Designing a Minibinder Against an IrrE N-terminal-like Domain

A tyrosine stands at the start of a helix in this site, offering a broad aromatic face between a short loop and a stretch rich in arginines. It belongs to the target, an IrrE N-terminal-like domain-containing protein from Actinomycetes. Every structure described here, and every gain, loss or tie, was computed rather than measured.

Target sequence: MGGRMMTHAYNRKAATARLSPDPVCARVPESAGEPYSPLERAEQLGLHVRYAELSDSWAWWVPSRRLILLANRLTAVQERCALAHEVEHAHRGDVDCRAVEHPAAHIWGRRQESRADEAAARRLISTAALEAAMRWADSYEEAAQELQVTEHMLRVRLRLHRRDLECLDTLRIAG

Starting binder, 79 residues: MKDRKYFSKQLMKIIDKYEDRDDGVPKTLEKILFAVLKENWPKSIKILKKLIDEVEDDEELSKALKKILKEVKETNKNQ

Predicted complex (target, then binder):
Amino acid sequence: MGGRMMTHAYNRKAATARLSPDPVCARVPESAGEPYSPLERAEQLGLHVRYAELSDSWAWWVPSRRLILLANRLTAVQERCALAHEVEHAHRGDVDCRAVEHPAAHIWGRRQESRADEAAARRLISTAALEAAMRWADSYEEAAQELQVTEHMLRVRLRLHRRDLECLDTLRIAG
Amino acid sequence: MKDRKYFSKQLMKIIDKYEDRDDGVPKTLEKILFAVLKENWPKSIKILKKLIDEVEDDEELSKALKKILKEVKETNKNQ
């Protein structure tokens, strides 16, 4: 039985398993017009990035070695998203919840994956870029291609965008 | 006010809930979303009506789509 710590990157589980939205409107830093580079951030965090033959996943975060493994079969867009996701695990200090013998470990694992996806999506896709791509495109595929992300990462970013808009509406009503 | 942002939010919630269906429904929901995003209300109404007919056997989805259709038509009266 193989331990697969790193299928987290692009598990297409149902969105209903995502954690509750943050009740406070989080303003995550957006790039200042320059494209986000997950590789540059990995270097800034002192992470080692290597390629490997990974049959069951796109990427692995190996905390004990400060190591991110990327599958050597990915397209450039898939690699960009997978690396961005794993960098967020590294930044947050996430652990493999499947190795933890605890009744709530599966919930903790989903929470870690959701949080990593959300952080990566915000860094990969600015609000301005998202709005422009969605106005221009006729499909998720076209929008994702324009934004140079996978459709999964685009959907994550859209859920965040919806949550942000709902939070802003609440603040305007309260004000 | 029920505008493009209101309707796109409602549609995205439905899309998220039904994204794992392995038939044509998720793709059709996507088409409705992009019609709404371009404020093409006649196209959004046309596709909504077709989808509602196709998913009558799913009461929860059909009810949600009928609510959206009713609201879009009310917002765009005299179409």

That tyrosine is Tyr140. The binder's second helix lay against it, Met134 and the target's loop from Ala137 to Ser139. The first helix ran along target residues Leu158, Arg159 and Arg162 toward Asp169. Each step was compared with the working design, the best one up to that point.

1. The change F34Q replaced a ring on the binder's second helix that rested against target residues Met134, Ala137, Asp138, Ser139 and Tyr140. In the prediction, the variant looked like a far worse binder than the working design, and it was dropped. It could not be placed reliably on the target. A polar amide probably made a poor substitute for a broad nonpolar surface.

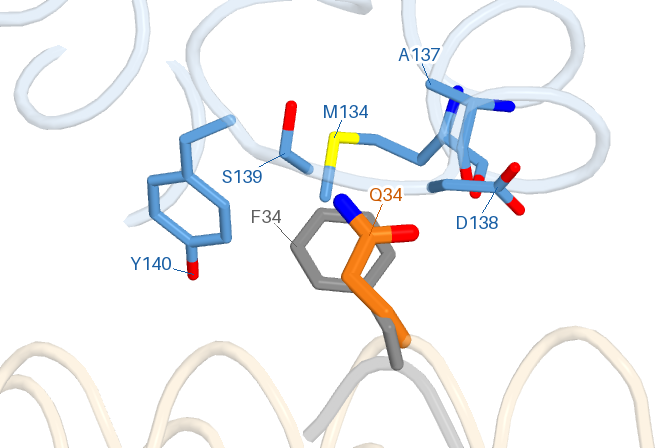
F34Q beside target residues Met134 and Ala137 to Tyr140, with the old side chain gray, the new one orange and the target's residues blue. The close-ups each come from a single predicted structure, whose polar contacts are dashed; the text follows the consensus of the predictions, so the two can differ.

2. F34I exchanged the same ring, spanning Met134 to Tyr140, for a branched aliphatic side chain. The result was a predicted looser binder, also dropped. Ile34 touched only the target's Asp138 and Ser139, and binder Glu30 lost its hydrogen bond to the Tyr140 backbone. Greasiness alone seemed insufficient: isoleucine branches close to the backbone and may have lacked the reach.

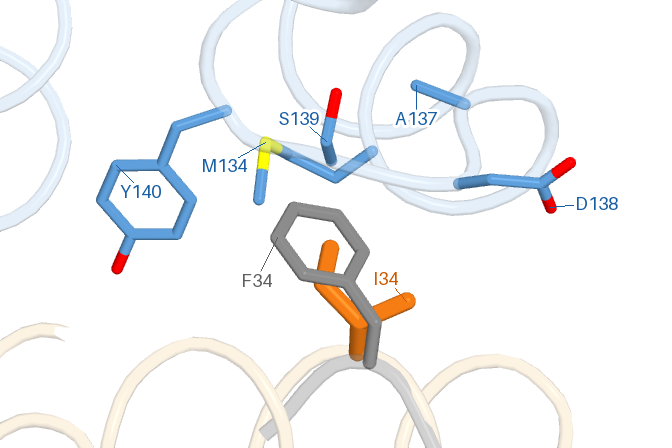
F34I with target residues Met134 and Ala137 to Tyr140.

3. In K13V/L33E, the first helix gave up a lysine that touched target Arg162 and paired with Glu166, and the second a leucine lying against Tyr140. The computed binding call was a large loss, and neither change was kept. No dependable complex emerged. A carboxylate pressed against the tyrosine ring was a plausible cause, although the changes were not separated.

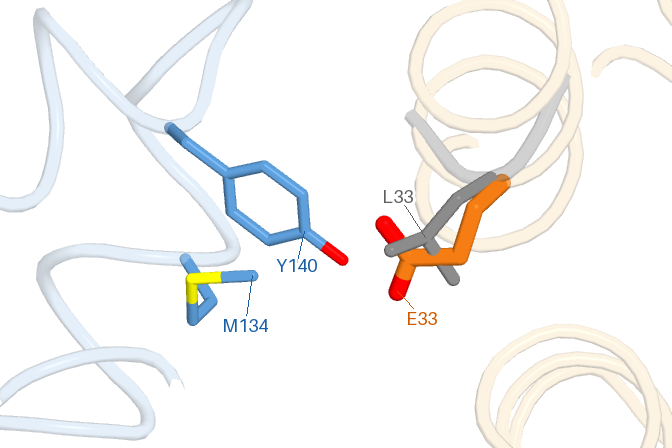
L33E, overlaid on the earlier design's pose, with target residues Met134 and Tyr140.

4. R4A removed a first-helix arginine that sat close to the target's Arg135. The variant looked like a better binder in the model and became the working design. Ala4 made no lasting contact, while binder Met12 gained one with Arg162. Relief of repulsion between positive charges probably outweighed the polar contacts lost at binder Glu19 and Lys38.

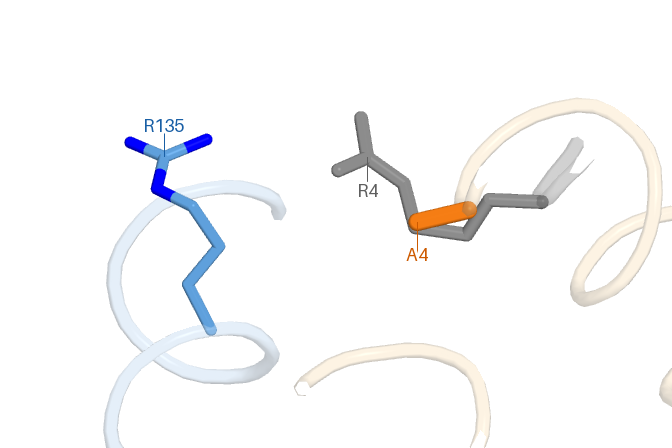
R4A with target residue Arg135.

5. I15L/L33I swapped isomers at Ile15, which grazed the target's Tyr140 and Arg155, and Leu33, which leaned on Tyr140. This binder was predicted to be much looser and was set aside. Leu15 now met the tyrosine, but Ile33 hardly reached it, and binder Lys9 left target Leu165. Poorer fit at position 33 may have mattered, though these modest shifts did not explain so large a loss.

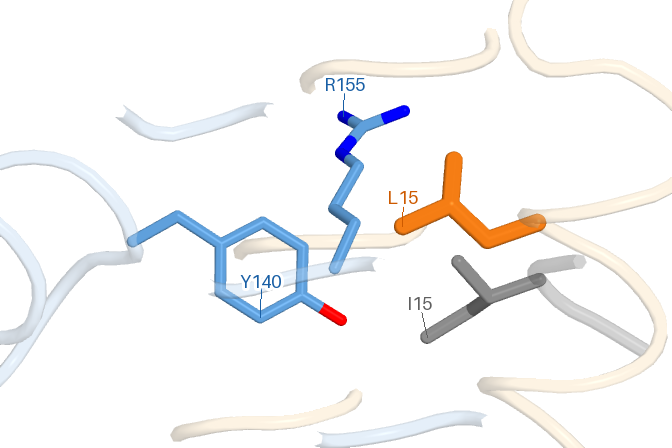
I15L with target residues Tyr140 and Arg155.

6. F34D put an acid in place of the ring covering the target's Met134, loop and Tyr140. The predicted call was a heavy loss, so Phe34 stayed. The model found no convincing placement. Aspartate is short, costly to strip of water, and would have faced the like charge of target Asp138.

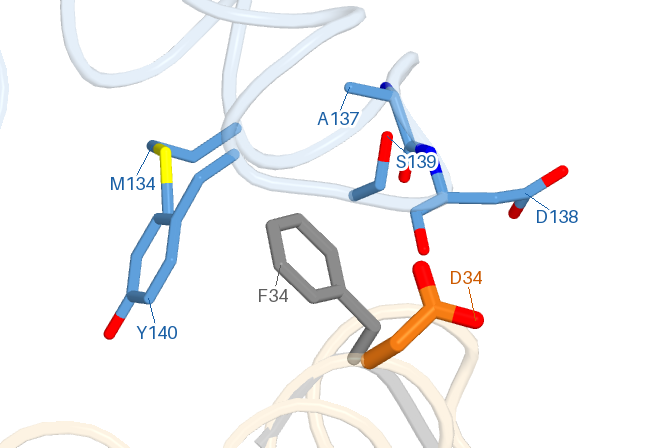
F34D, overlaid on the earlier design's pose, with target residues Met134 and Ala137 to Tyr140.

7. K5R/E30R altered Lys5, which brushed target Leu165, and Glu30, which lay against Tyr140 and hydrogen-bonded to its backbone. The variant looked worse in the prediction and was not kept. Arg5 touched Leu165 and paired with Asp169, but approached the target's positive Arg172. Arg30 still met Tyr140 without the hydrogen bond, and binder Leu33 lost that ring. Either arginine could have been responsible.

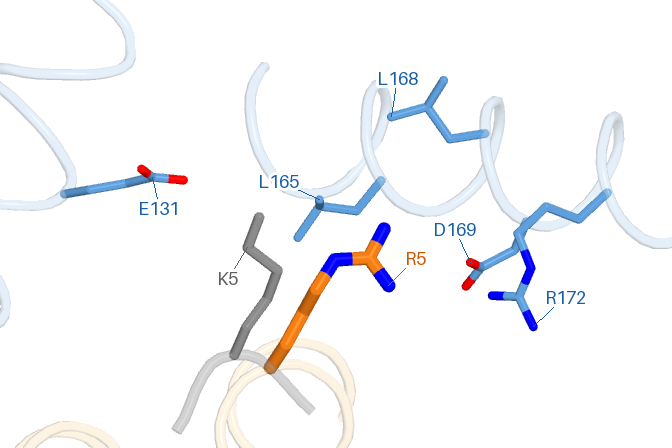
K5R with target residues including Leu165, Asp169 and Arg172.

8. E30D shortened the glutamate that reached the target's Tyr140 and its backbone. The binder was predicted to be far looser, and Glu30 remained. No trustworthy arrangement was found. Since the charge was unchanged, the likely trouble was lost reach, perhaps compounded by aspartate's poor fit in helices.

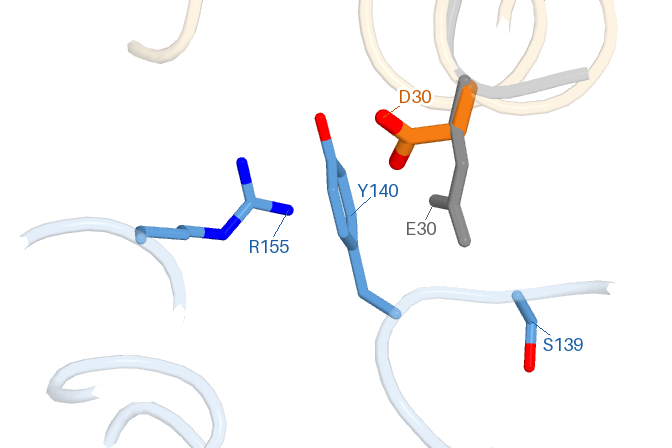
E30D, overlaid on the earlier design's pose, with target residues Ser139, Tyr140 and Arg155.

9. K13Y/E30Y placed rings where Lys13 had touched target Arg162 and Glu30 had bonded to the Tyr140 backbone. The computed call was a large loss, and the pair was discarded. The binder's position became uncertain, leaving no contacts to interpret. Either bulky ring might have crowded a space that suited a flexible chain.

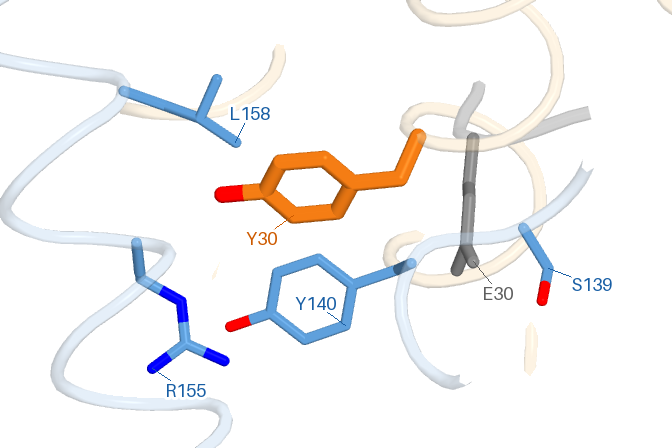
E30Y with target residues Ser139, Tyr140, Arg155 and Leu158.

10. M12R replaced the first-helix methionine nestled against the target's Leu158 and Arg162. The modelled variant looked like a much worse binder, so Met12 was retained. It had no well-defined docking position. Arginine would have brought charge onto a nonpolar patch already flanked by target arginines.

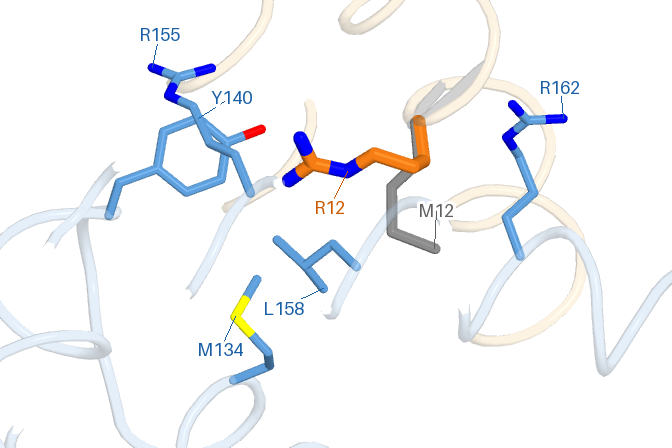
M12R, overlaid on the earlier design's pose, with target residues including Leu158 and Arg162.

11. K9I/E30Q changed Lys9, which touched target Arg162 and Leu165 and paired with Asp169, and Glu30, the partner of Tyr140. The resulting binder was predicted to be tighter and became the working design. Ile9 kept the Arg162 and Leu165 contacts without the salt bridge. Gln30 preserved both the Tyr140 contact and the hydrogen bond, and binder Ile15 settled against that ring. Position 9 may have preferred a nonpolar group, and position 30 length over charge, but the credit could not be divided.

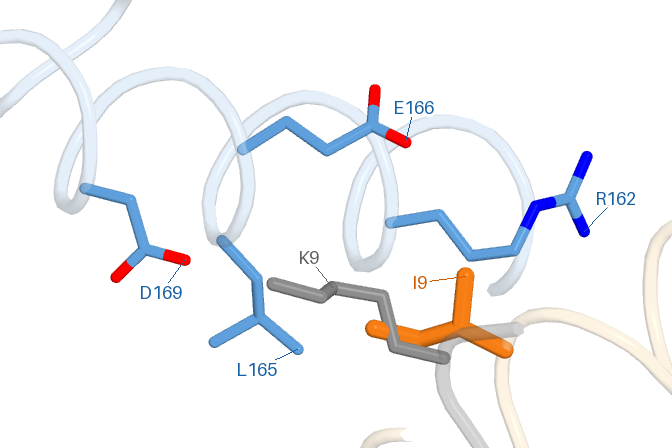
K9I with target residues Arg162, Leu165, Glu166 and Asp169.

12. K13V/L37T shrank Lys13, which touched target Arg162 and paired with Glu166, and Leu37, which rested on Met134. The predicted call was no real change, and the working design stood. Val13 still met Arg162 and Thr37 still met Met134. The salt bridge appeared dispensable, which pointed toward L33E as the trouble in step 3, albeit in a different background.

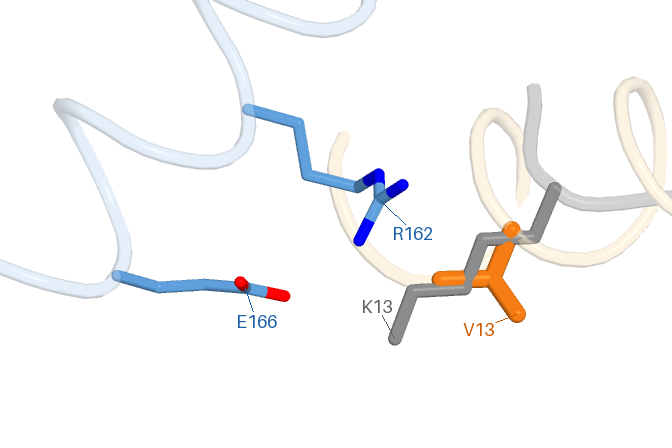
K13V with target residues Arg162 and Glu166.

13. F34L/L37F traded residue types along the second helix, where Phe34 covered the target's Met134, loop and Tyr140, and Leu37 touched only Met134. The variant looked like a better binder in the prediction, and both changes were carried forward. Leu34 kept Met134 and the loop, while Phe37 spread across target Glu131, Met134 and Arg135. Binder Leu33 and Lys38 also gained contacts with Met134. Broader coverage there probably offset what Ile15, Gln30 and position 34 gave up at Tyr140, including the hydrogen bond.

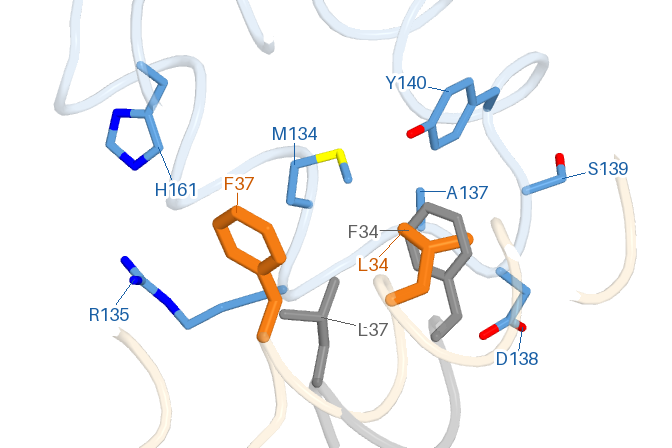
F34L/L37F with target residues including Met134, Arg135 and Ala137 to Tyr140.

14. I15L/Q30E altered Ile15, which skimmed target Tyr140, and Gln30, which lay against it. The binder was predicted to be about as tight as the working design and was not adopted. Leu15 remained marginal. Glu30 kept the ring contact and paired with target Arg155 but neared Glu151, so attraction and repulsion may have cancelled. Leucine's tolerance here cast more suspicion on L33I in step 5.

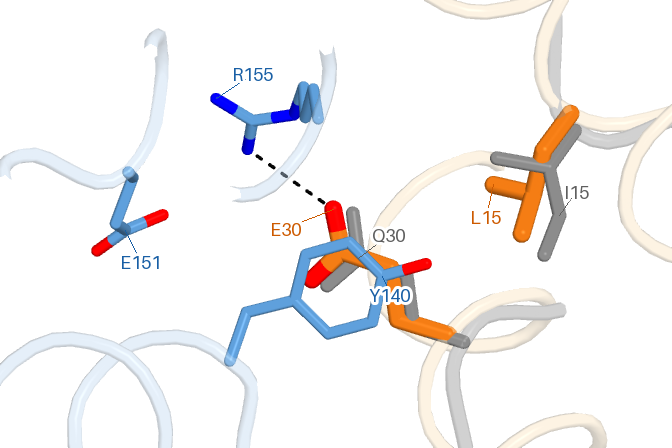
Q30E and I15L with target residues Tyr140, Glu151 and Arg155.

15. K5E/Q30H changed Lys5, by now touching target Leu165 and paired with Asp169 near Arg172, and Gln30, beside Tyr140. The computed call was a tie, leaving the working design in place. Glu5 kept Leu165 and paired with Arg172, but now faced the like charge of Asp169. His30 kept Tyr140. With opposite target charges side by side, reversing position 5 apparently just exchanged partners.

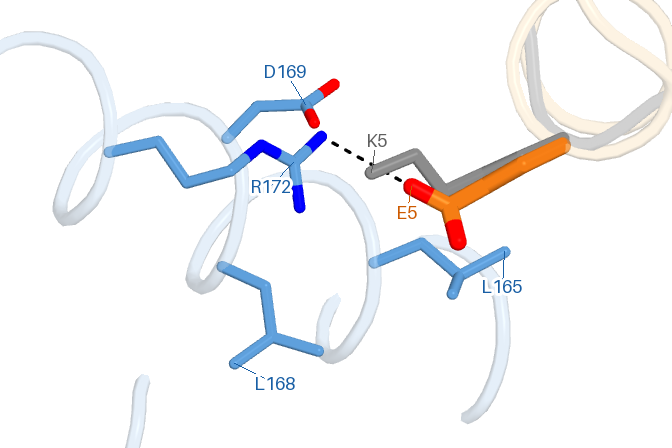
K5E with target residues Leu165, Asp169 and Arg172.

16. K5H/K27V removed Lys5, paired with target Asp169, and second-helix Lys27, paired with Glu141. In the model the variant looked neither better nor worse, and both lysines stayed. His5 still touched Leu165, while Val27 made no persistent contact. These outlying salt bridges probably contributed little, as is common where water competes for the charges.

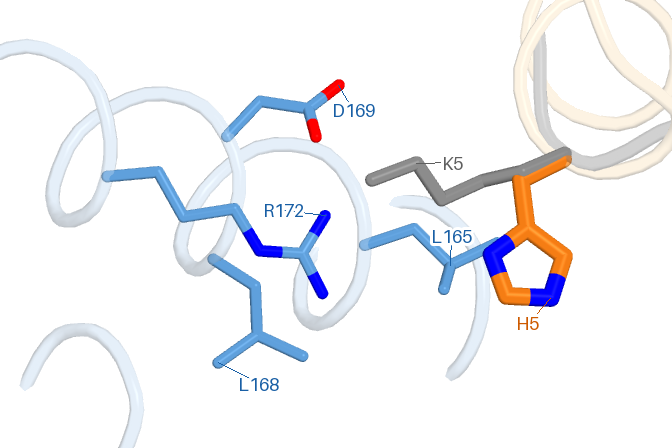
K5H with target residues Leu165, Asp169 and Arg172.

17. K5G/S8T changed Lys5, which met target Leu165 and Asp169, and Ser8, which only grazed Leu165. The predicted binding was about as tight as before, so neither was kept. Thr8 took up the Leu165 contact that Gly5 largely surrendered. Binder Phe37 gained target Leu158 and His161, while Lys13 and Lys38 lost salt bridges, suggesting a roughly even trade.

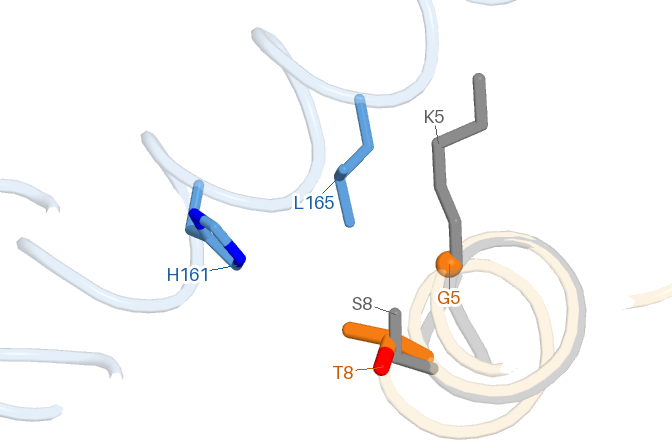
K5G/S8T with target residues His161 and Leu165, the old binder overlaid on the new pose.

18. M12L/F37L substituted leucine for Met12, against target Leu158 and Arg162, and for Phe37, across Glu131, Met134 and Arg135. The predicted call was little or no change, and the working design was retained. Leu12 preserved methionine's contacts, while Leu37 touched only Met134. Both positions seemed to accept another nonpolar residue, which cautioned against crediting Phe37 alone for step 13.

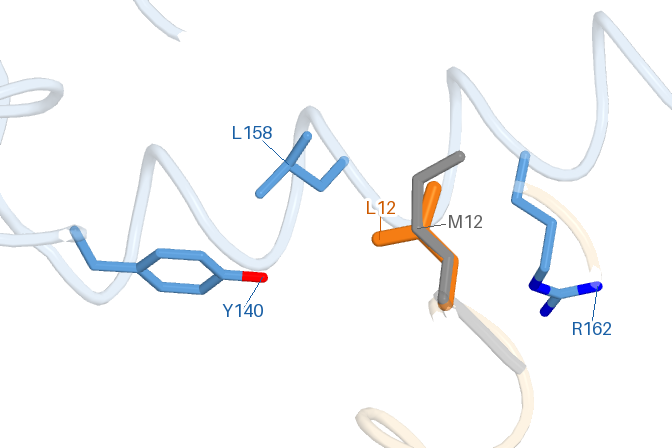
M12L with target residues Tyr140, Leu158 and Arg162, the old binder overlaid on the new pose.

The best design overall came from step 13 and carried R4A/K9I/E30Q/F34L/L37F. It was predicted to bind far better than the start, with a confidently modelled interface.

Final sequence: MKDAKYFSIQLMKIIDKYEDRDDGVPKTLQKILLAVFKENWPKSIKILKKLIDEVEDDEELSKALKKILKEVKETNKNQ

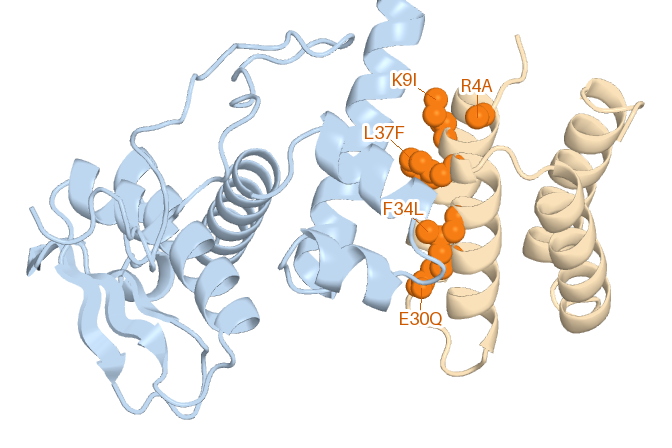
The whole final complex, with the target pale blue, the binder pale orange and side chains that differ from the start as orange spheres.

The predictions favored a nonpolar core on both binder helices. On the first, that meant methionine or leucine at 12 against target Leu158 and Arg162, with Ile9 beside Leu165. On the second, it meant Leu33 against Met134 and Tyr140, leucine or phenylalanine at 34 over the loop, and a nonpolar residue at 37 on Met134. Position 30 suited glutamine, glutamate or histidine beside Tyr140.

Around this core, binder Asp16 and Glu19 paired with target arginines, though neither was varied. The charges at binder positions 5, 13 and 27 appeared negotiable. The predictions argued against arginine at 4 near target Arg135, arginine at 12, aspartate at 30, and polar residues or isoleucine at 34. Less certainly, since they came in paired changes, they also disfavored glutamate or isoleucine at 33 and arginine or tyrosine at 30.